Minibinder mutations against a bacterial Aha1-like protein

The target is a bacterial Activator of Hsp90 ATPase homolog 1-like protein, or possibly one domain of it. Its binding site combines a glycine-rich surface with exposed hydrophobic side chains and several charged groups.

Target sequence: MANICLTFGTEARQDTLANAVRTLPGLATWWTDGTSGDPDAGGEIAFRFGEAGGFDMRVKESNDHSVVWECTGGPDEWLGTDVEFKIQDEGTHRQLMFRHTDWEAETPFFHHCSMKWATFLLSLKAYVETGKGRPFPNDLKIEATGM

Starting minibinder, 77 residues: SEEEEIKAKKVRLKELIPQMRPLVAEREAVRARIARGPTGADLAREAFLSAQLAVLFKEASNIYIYLKFLGDLNLDQ

Backbone model:
Amino acid sequence: MANICLTFGTEARQDTLANAVRTLPGLATWWTDGTSGDPDAGGEIAFRFGEAGGFDMRVKESNDHSVVWECTGGPDEWLGTDVEFKIQDEGTHRQLMFRHTDWEAETPFFHHCSMKWATFLLSLKAYVETGKGRPFPNDLKIEATGM
Amino acid sequence: SEEEEIKAKKVRLKELIPQMRPLVAEREAVRARIARGPTGADLAREAFLSAQLAVLFKEASNIYIYLKFLGDLNLDQ
């Protein structure tokens, strides 16, 4: 089992950061404009990256400090993994603790997603701090083939 | 050969995309009806379409990743 673990700090308000990961408009502004579904606990969110790529996520938990999804649709390596956004309020700042857990192995795709998650988390940080993210299709591409 | 496998994966992906489009369009229409007033029939239809799309998206996503790491994602070929 392998996990992607990333973090950033921000002076953005707790509710601003929480809403960025808890609402469809928030998610669409930093991750992908192809976001639809039900973001509340027990719901399912569809994320799309063009016509061929995407993930379906069941919402296990959503509150002001914790968002947890399980992948229920998408590529084999994502199926059954959890994506977690945990927000710690440190008083003067908020620390976002990100995990993408329960990968079977550290495959080339695992390494790719480790870097892509880092780029999208910086998009999230920019969104909550400036109002402007860099979601798909205008995200930073990290592969020679433009992904 | 690897070259033959790449060509087969490109062909398969080009087949999957048109299969997914009508299912995506119908699911969007069903979800719009649910938003205006859920019925048991519409909820069941949405679940069925979502299950079908999950299978197709799984295959499409796996092929997309395969082509990506071989440096050849030109689907116009």
């Amino acid at each position: 089992m392998a996990n992607i673990c990333l973090t950033f700090g921000t002076e953005a308000r707790q509710d601003t950061l929480a809403n960025a990961v808890r609402t469809l408009p928030g998610l669409a502004t930093w991750w992908t404009d192809g976001t639809s579904g039900d973001p509340d606990a027990g719901g399912e969110i569809a994320f799309r990256f063009g016509e061929a790529g995407g993930f379906d996520m069941r919402v296990k938990e959503s509150n002001d400090h914790s968002v947890v999804w399980e992948c229920t649709g998408g590529p084999d390596e994502w199926l059954g993994t959890d994506v977690e956004f945990k927000i710690q309020d440190e008083g003067t700042h908020r620390q976002l603790m990100f995990r993408h857990t329960d990968w079977e192995a550290e495959t080339p795709f695992f390494h790719h997603c480790s870097m892509k998650w880092a780029t999208f988390l910086l998009s999230l940080k920019a969104y909550v701090e400036t109002g402007k993210g860099r979601p798909f299709p205008n995200d930073l591409k990290i592969e020679a083939t433009g992904m | 050969s690897e070259e033959e496998e790449i060509k087969a994966k490109k062909v398969r992906l080009k087949e999957l995309i048109p299969q997914m489009r009508p299912l995506v369009a119908e699911r969007e229409a069903v979800r719009a009806r649910i938003a205006r007033g859920p019925t048991g029939a519409d909820l069941a239809r949405e679940a069925f379409l979502s299950a079908q799309l999950a299978v197709l998206f799984k295959e499409a996503s796996n092929i997309y990743i395969y082509l990506k790491f071989l440096g050849d994602l030109n689907l116009d070929q």

The binder meets the site mainly through helix 2, with support from helix 1. All structures and binding effects described here are computed, and none has been measured. Each mutant is made from, and compared with, the best design so far, called the working design.

1. What does F57E do in helix 2? Predicted binding is weaker. The binder's Phe57 rests against target Arg48, and although glutamate could in principle pair with that arginine, the mutant cannot be placed reliably. The ring's broad surface probably matters more than an opposite charge, and Phe57 stays.

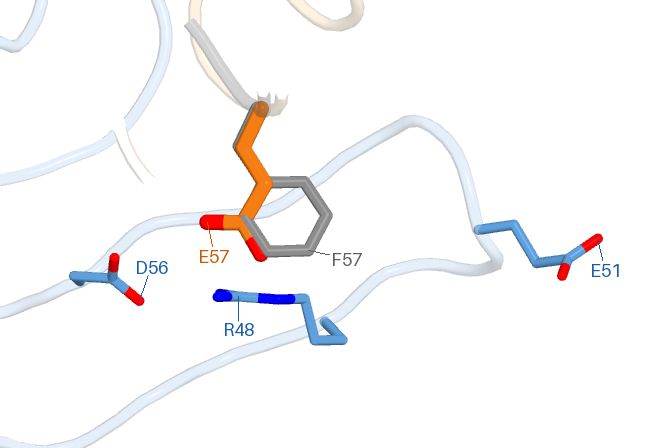
F57E laid onto the earlier pose, with the old side chain gray, the new one orange, and target Arg48, Glu51 and Asp56 blue. Here and below, any dashes link polar atoms that lie close in one sampled model; some don't hold up in repeat predictions, and the text doesn't count them.

2. How does L70K, farther along helix 2, fare? It ranks better and becomes the working design. Neither leucine nor lysine makes a lasting contact with the target here. Binder Phe57 gains a contact with target Gly73, but the contacts offer no direct explanation.

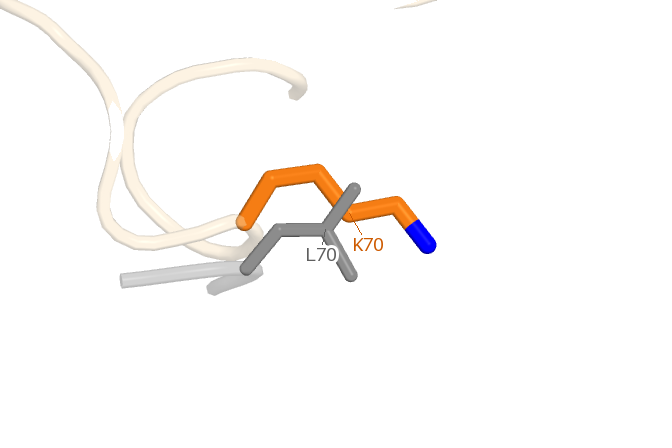
L70K, with no target residue near enough to draw.

3. What follows from K58L in helix 2? The calculation strongly disfavors it, so it is dropped. Binder Lys58 forms a salt bridge with target Asp76 and lies against target Leu79. Leucine offers a greasy surface without the charge, which may be why no dependable binding arrangement emerges.

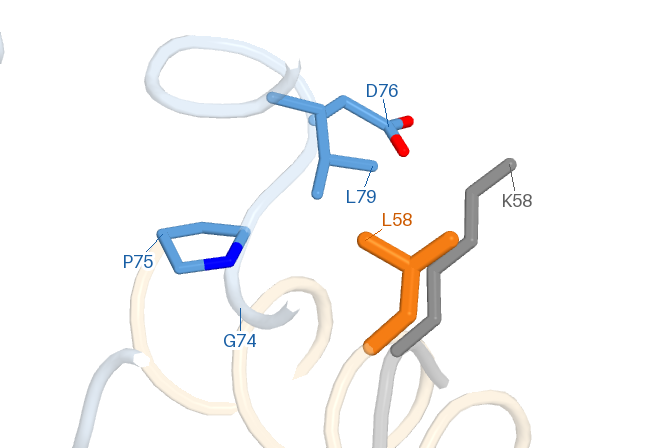
K58L laid onto the earlier pose, beside target Gly74, Pro75, Asp76 and Leu79.

4. And I65F, in the same helix? It is predicted to stabilize the complex and is carried forward. Binder Ile65 touches target Pro75 and Phe109; phenylalanine keeps both and also reaches the target's Gly53, Gly54 and Phe55. Glycines leave backbone exposed, a plausible seat for a flat ring. Nearby, binder Ser61 gains a hydrogen bond to the backbone of target Gly54, while binder Lys68 loses contact with target His112 and Met147.

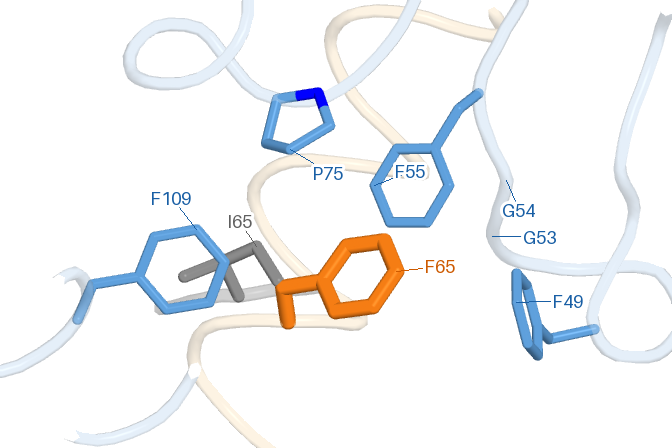
I65F among target Phe49, Gly53, Gly54, Phe55, Pro75 and Phe109.

5. What happens with L13M+I17K+S61F? This mutant ranks far worse, has no trustworthy pose and is set aside. In the working design, Leu13 and Ile17 of helix 1 touch target Ala52, and Ile17 also meets target Glu51. Ser61 of helix 2 sits against target Gly74 and Pro75. Phenylalanine there would lose the hydroxyl and could crowd the backbone, but no single mutation can be blamed.

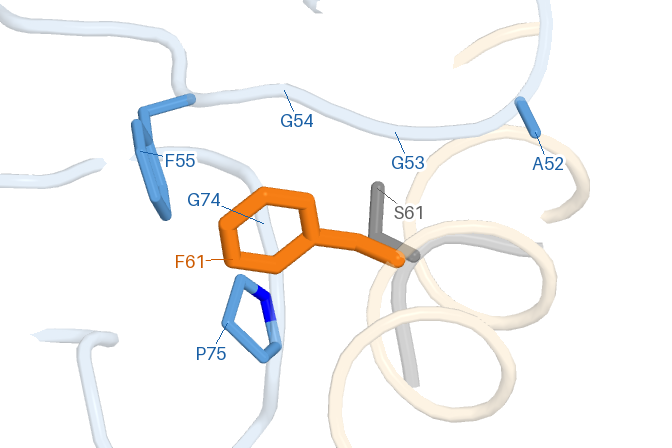
S61F laid onto the earlier pose, near target Gly54, Gly74 and Pro75.

6. How does F57M+S61F+Y64W, all in helix 2, compare? Predicted binding is much weaker, and the working design stands. Binder Phe57 covers target Arg48, Gly53 and Gly54, and binder Tyr64 covers target Phe49, Ala52 and Gly53, whereas the mutant's placement is uncertain. S61F is a suspect in both triple mutants, though neither isolates it.

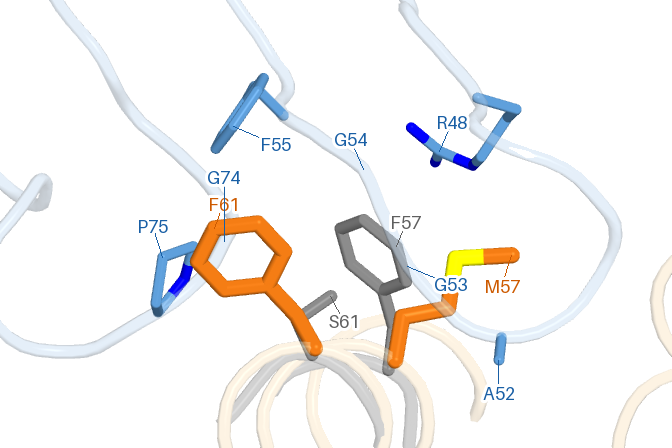
F57M+S61F laid onto the earlier pose, near target Arg48, Gly53, Gly54 and Pro75.

7. What is the effect of Y64M? It is predicted to destabilize the complex greatly and is not kept. Methionine still touches target Gly53 but gives up the tyrosine's contacts with target Phe49 and Ala52. A flexible chain seems a poor substitute for the ring, even though binder Lys68 regains target Met147.

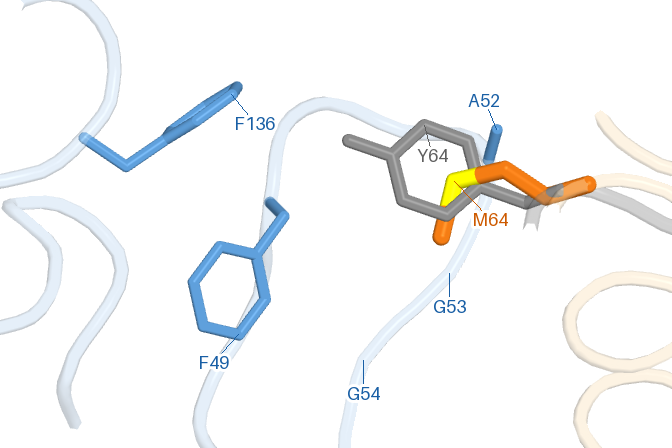
Y64M beside target Phe49, Ala52, Gly53, Gly54 and Phe136.

8. Where does M20N, in helix 1, rank? Far worse, so Met20 remains. The methionine only grazes target Glu51, and asparagine holds no steady contact. Farther away, binder Lys68 loses its salt bridge to target Glu143, and the backbone of binder Gly71 loses a hydrogen bond to target Thr145. Methionine may support the binder's own helices, since the local contact explains little.

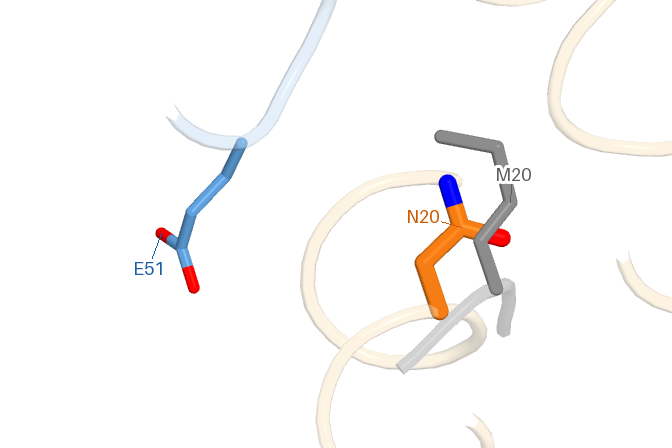
M20N next to target Glu51.

9. What comes of N62Y in helix 2? It is heavily disfavored by the calculation and discarded. Binder Asn62 rests on target Pro75 and hydrogen-bonds to both the backbone and side chain of target Asp76. Tyrosine, probably too long for that geometry, merely brushes the two residues. The salt bridge from binder Lys58 to target Asp76 also disappears.

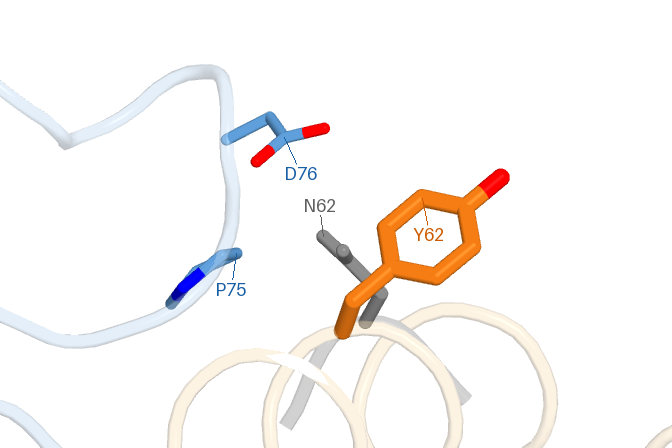
N62Y facing target Pro75 and Asp76.

10. What about Y64S? Predicted binding is far weaker, leaving Tyr64 in place. Serine touches target Ala52 but loses target Phe49 and Gly53, and binder Lys68 trades target Glu143 for Met147. A hydroxyl on a short side chain apparently cannot stand in for the ring.

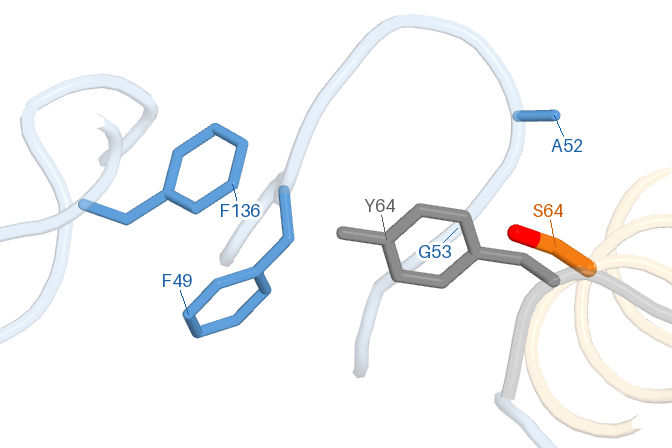
Y64S with target Phe49, Ala52, Gly53 and Phe136.

11. How is F69M, in helix 2, judged? The calculation favors it, and it joins the working design. Binder Phe69 contacts target Pro108 and His112; methionine retains both and adds target Phe109. A flexible side chain may follow this target helix more closely than a rigid ring can.

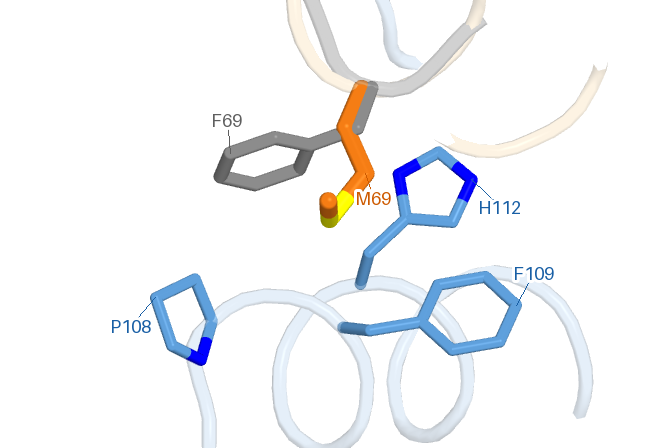
F69M against target Pro108, Phe109 and His112.

12. What does Y64M do with Met69 present? It again ranks far worse and is left out. This time the binder has no reliable placement. Losing the ring that covers target Phe49, Ala52 and Gly53 remains the likely cause.

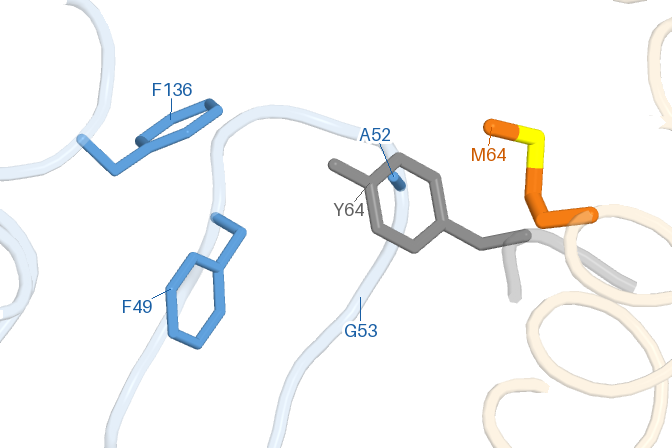
Y64M near target Phe49, Ala52, Gly53 and Phe136.

13. How does K58R compare? Predicted binding is about the same, so the working design keeps lysine. Arginine preserves the salt bridge to target Asp76 and the contact with target Leu79, although binder Lys68 parts from target Glu143. Taken with K58L, this suggests that either long, positive side chain serves.

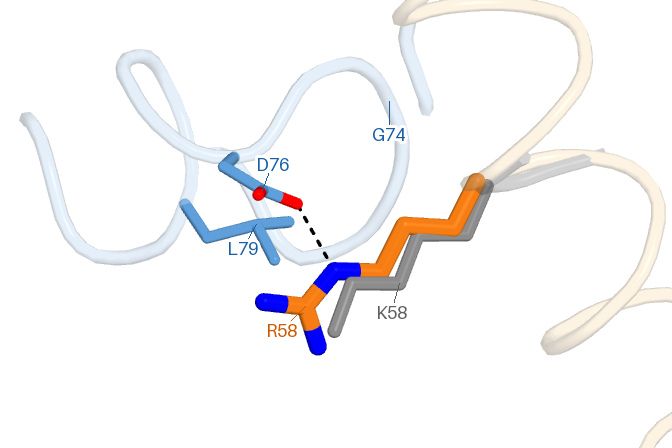
K58R beside target Gly74, Asp76 and Leu79.

14. What results from A60E in helix 2? It is predicted to destabilize the complex severely, and alanine stays. Binder Ala60 lightly touches target Ala52, while the mutant finds no convincing pose. There is probably too little room for a larger, charged group beside this target loop.

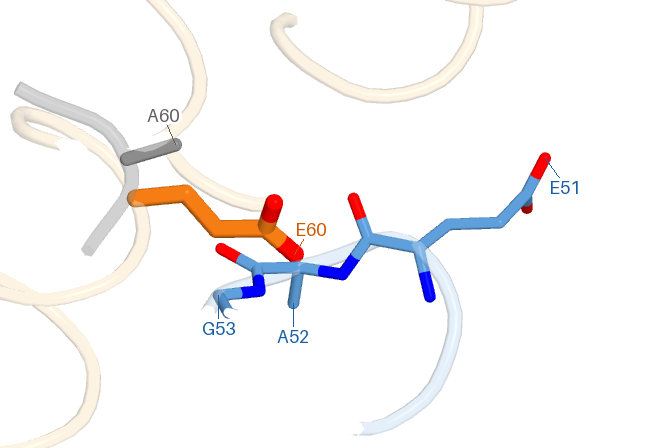
A60E laid onto the earlier pose, by target Glu51, Ala52 and Gly53.

15. And N62G? It ranks far worse and is not adopted. Glycine has no side chain to replace the asparagine's hydrogen bonds to target Asp76, and the complex cannot be modelled with confidence. As with N62Y, the lost bonds are a likely reason; glycine may also loosen the helix.

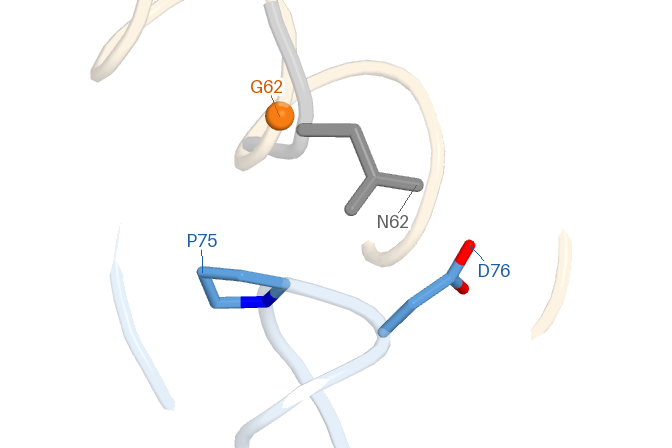
N62G opposite target Pro75 and Asp76.

16. How does M20H fare? Predicted binding is weaker, so methionine is retained. Both side chains only skim target Glu51, while binder Phe57 shifts from target Gly53 toward Gly73 and Gly74. The cause is unclear, but both polar replacements fit a supporting role for a hydrophobic residue here.

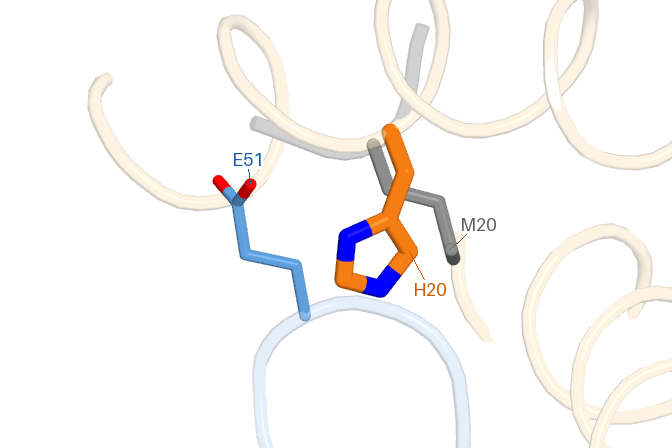
M20H alongside target Glu51.

17. What does R21A do in helix 1? The ranking is essentially unchanged, and Arg21 stays. Alanine removes a salt bridge to target Glu51, while binder Phe57 picks up target Gly73 and Gly74. This bridge may contribute little, or the new packing may offset its loss.

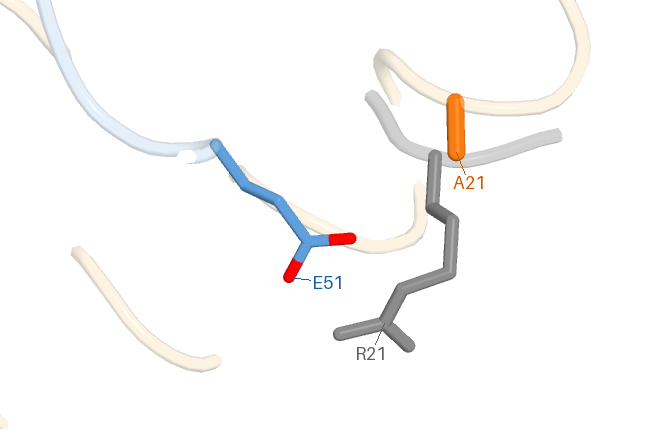
R21A near target Glu51.

18. What happens with K58R+K68E+D72M? Predicted binding is stronger, and all three mutations are kept. Binder Arg58 maintains the contacts with target Asp76 and Leu79. In helix 2, Glu68 hydrogen-bonds to target His112, though it replaces a salt bridge to target Glu143 with a nearby like charge. In the following loop, Met72 reaches target Met147, where aspartate had no lasting contact. K58R alone is neutral, so the gain probably involves the other two, whose shares cannot be separated.

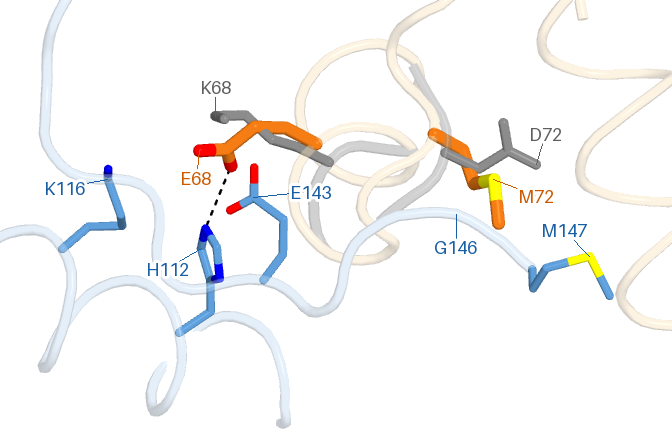
K68E+D72M with target His112, Lys116, Glu143, Gly146 and Met147.

The best design overall carries K58R+I65F+K68E+F69M+L70K+D72M. It ranks far better than the start, and its interface is predicted with confidence.

Final sequence: SEEEEIKAKKVRLKELIPQMRPLVAEREAVRARIARGPTGADLAREAFLSAQLAVLFREASNIYFYLEMKGMLNLDQ

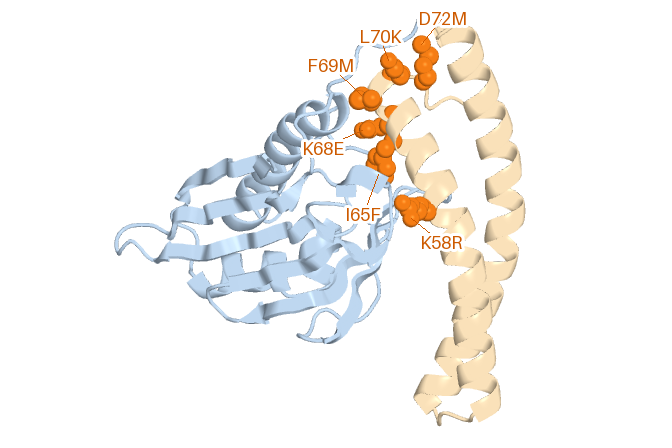
The final complex, with the target pale blue, the binder pale orange and the side chains that differ from the start as orange spheres.

Against this target, the predictions favor a helix that lays aromatic rings at binder positions 57, 64 and 65 around the target's Gly53 and Gly54. They also favor asparagine at 62 and lysine or arginine at 58, both engaging target Asp76. Small binder residues, Ala60 and Ser61, suit the close approach, although the evidence for Ser61 comes only from combined mutations. Methionine is preferred to phenylalanine at 69 and lysine to leucine at 70, while binder Glu68 and Met72 are supported only as part of a set.

The predictions argue against trading the rings at 57 or 64 for smaller side chains, removing the charge at 58, putting glutamate at 60, replacing Asn62, or making position 20 polar, however slight its contact with the target appears.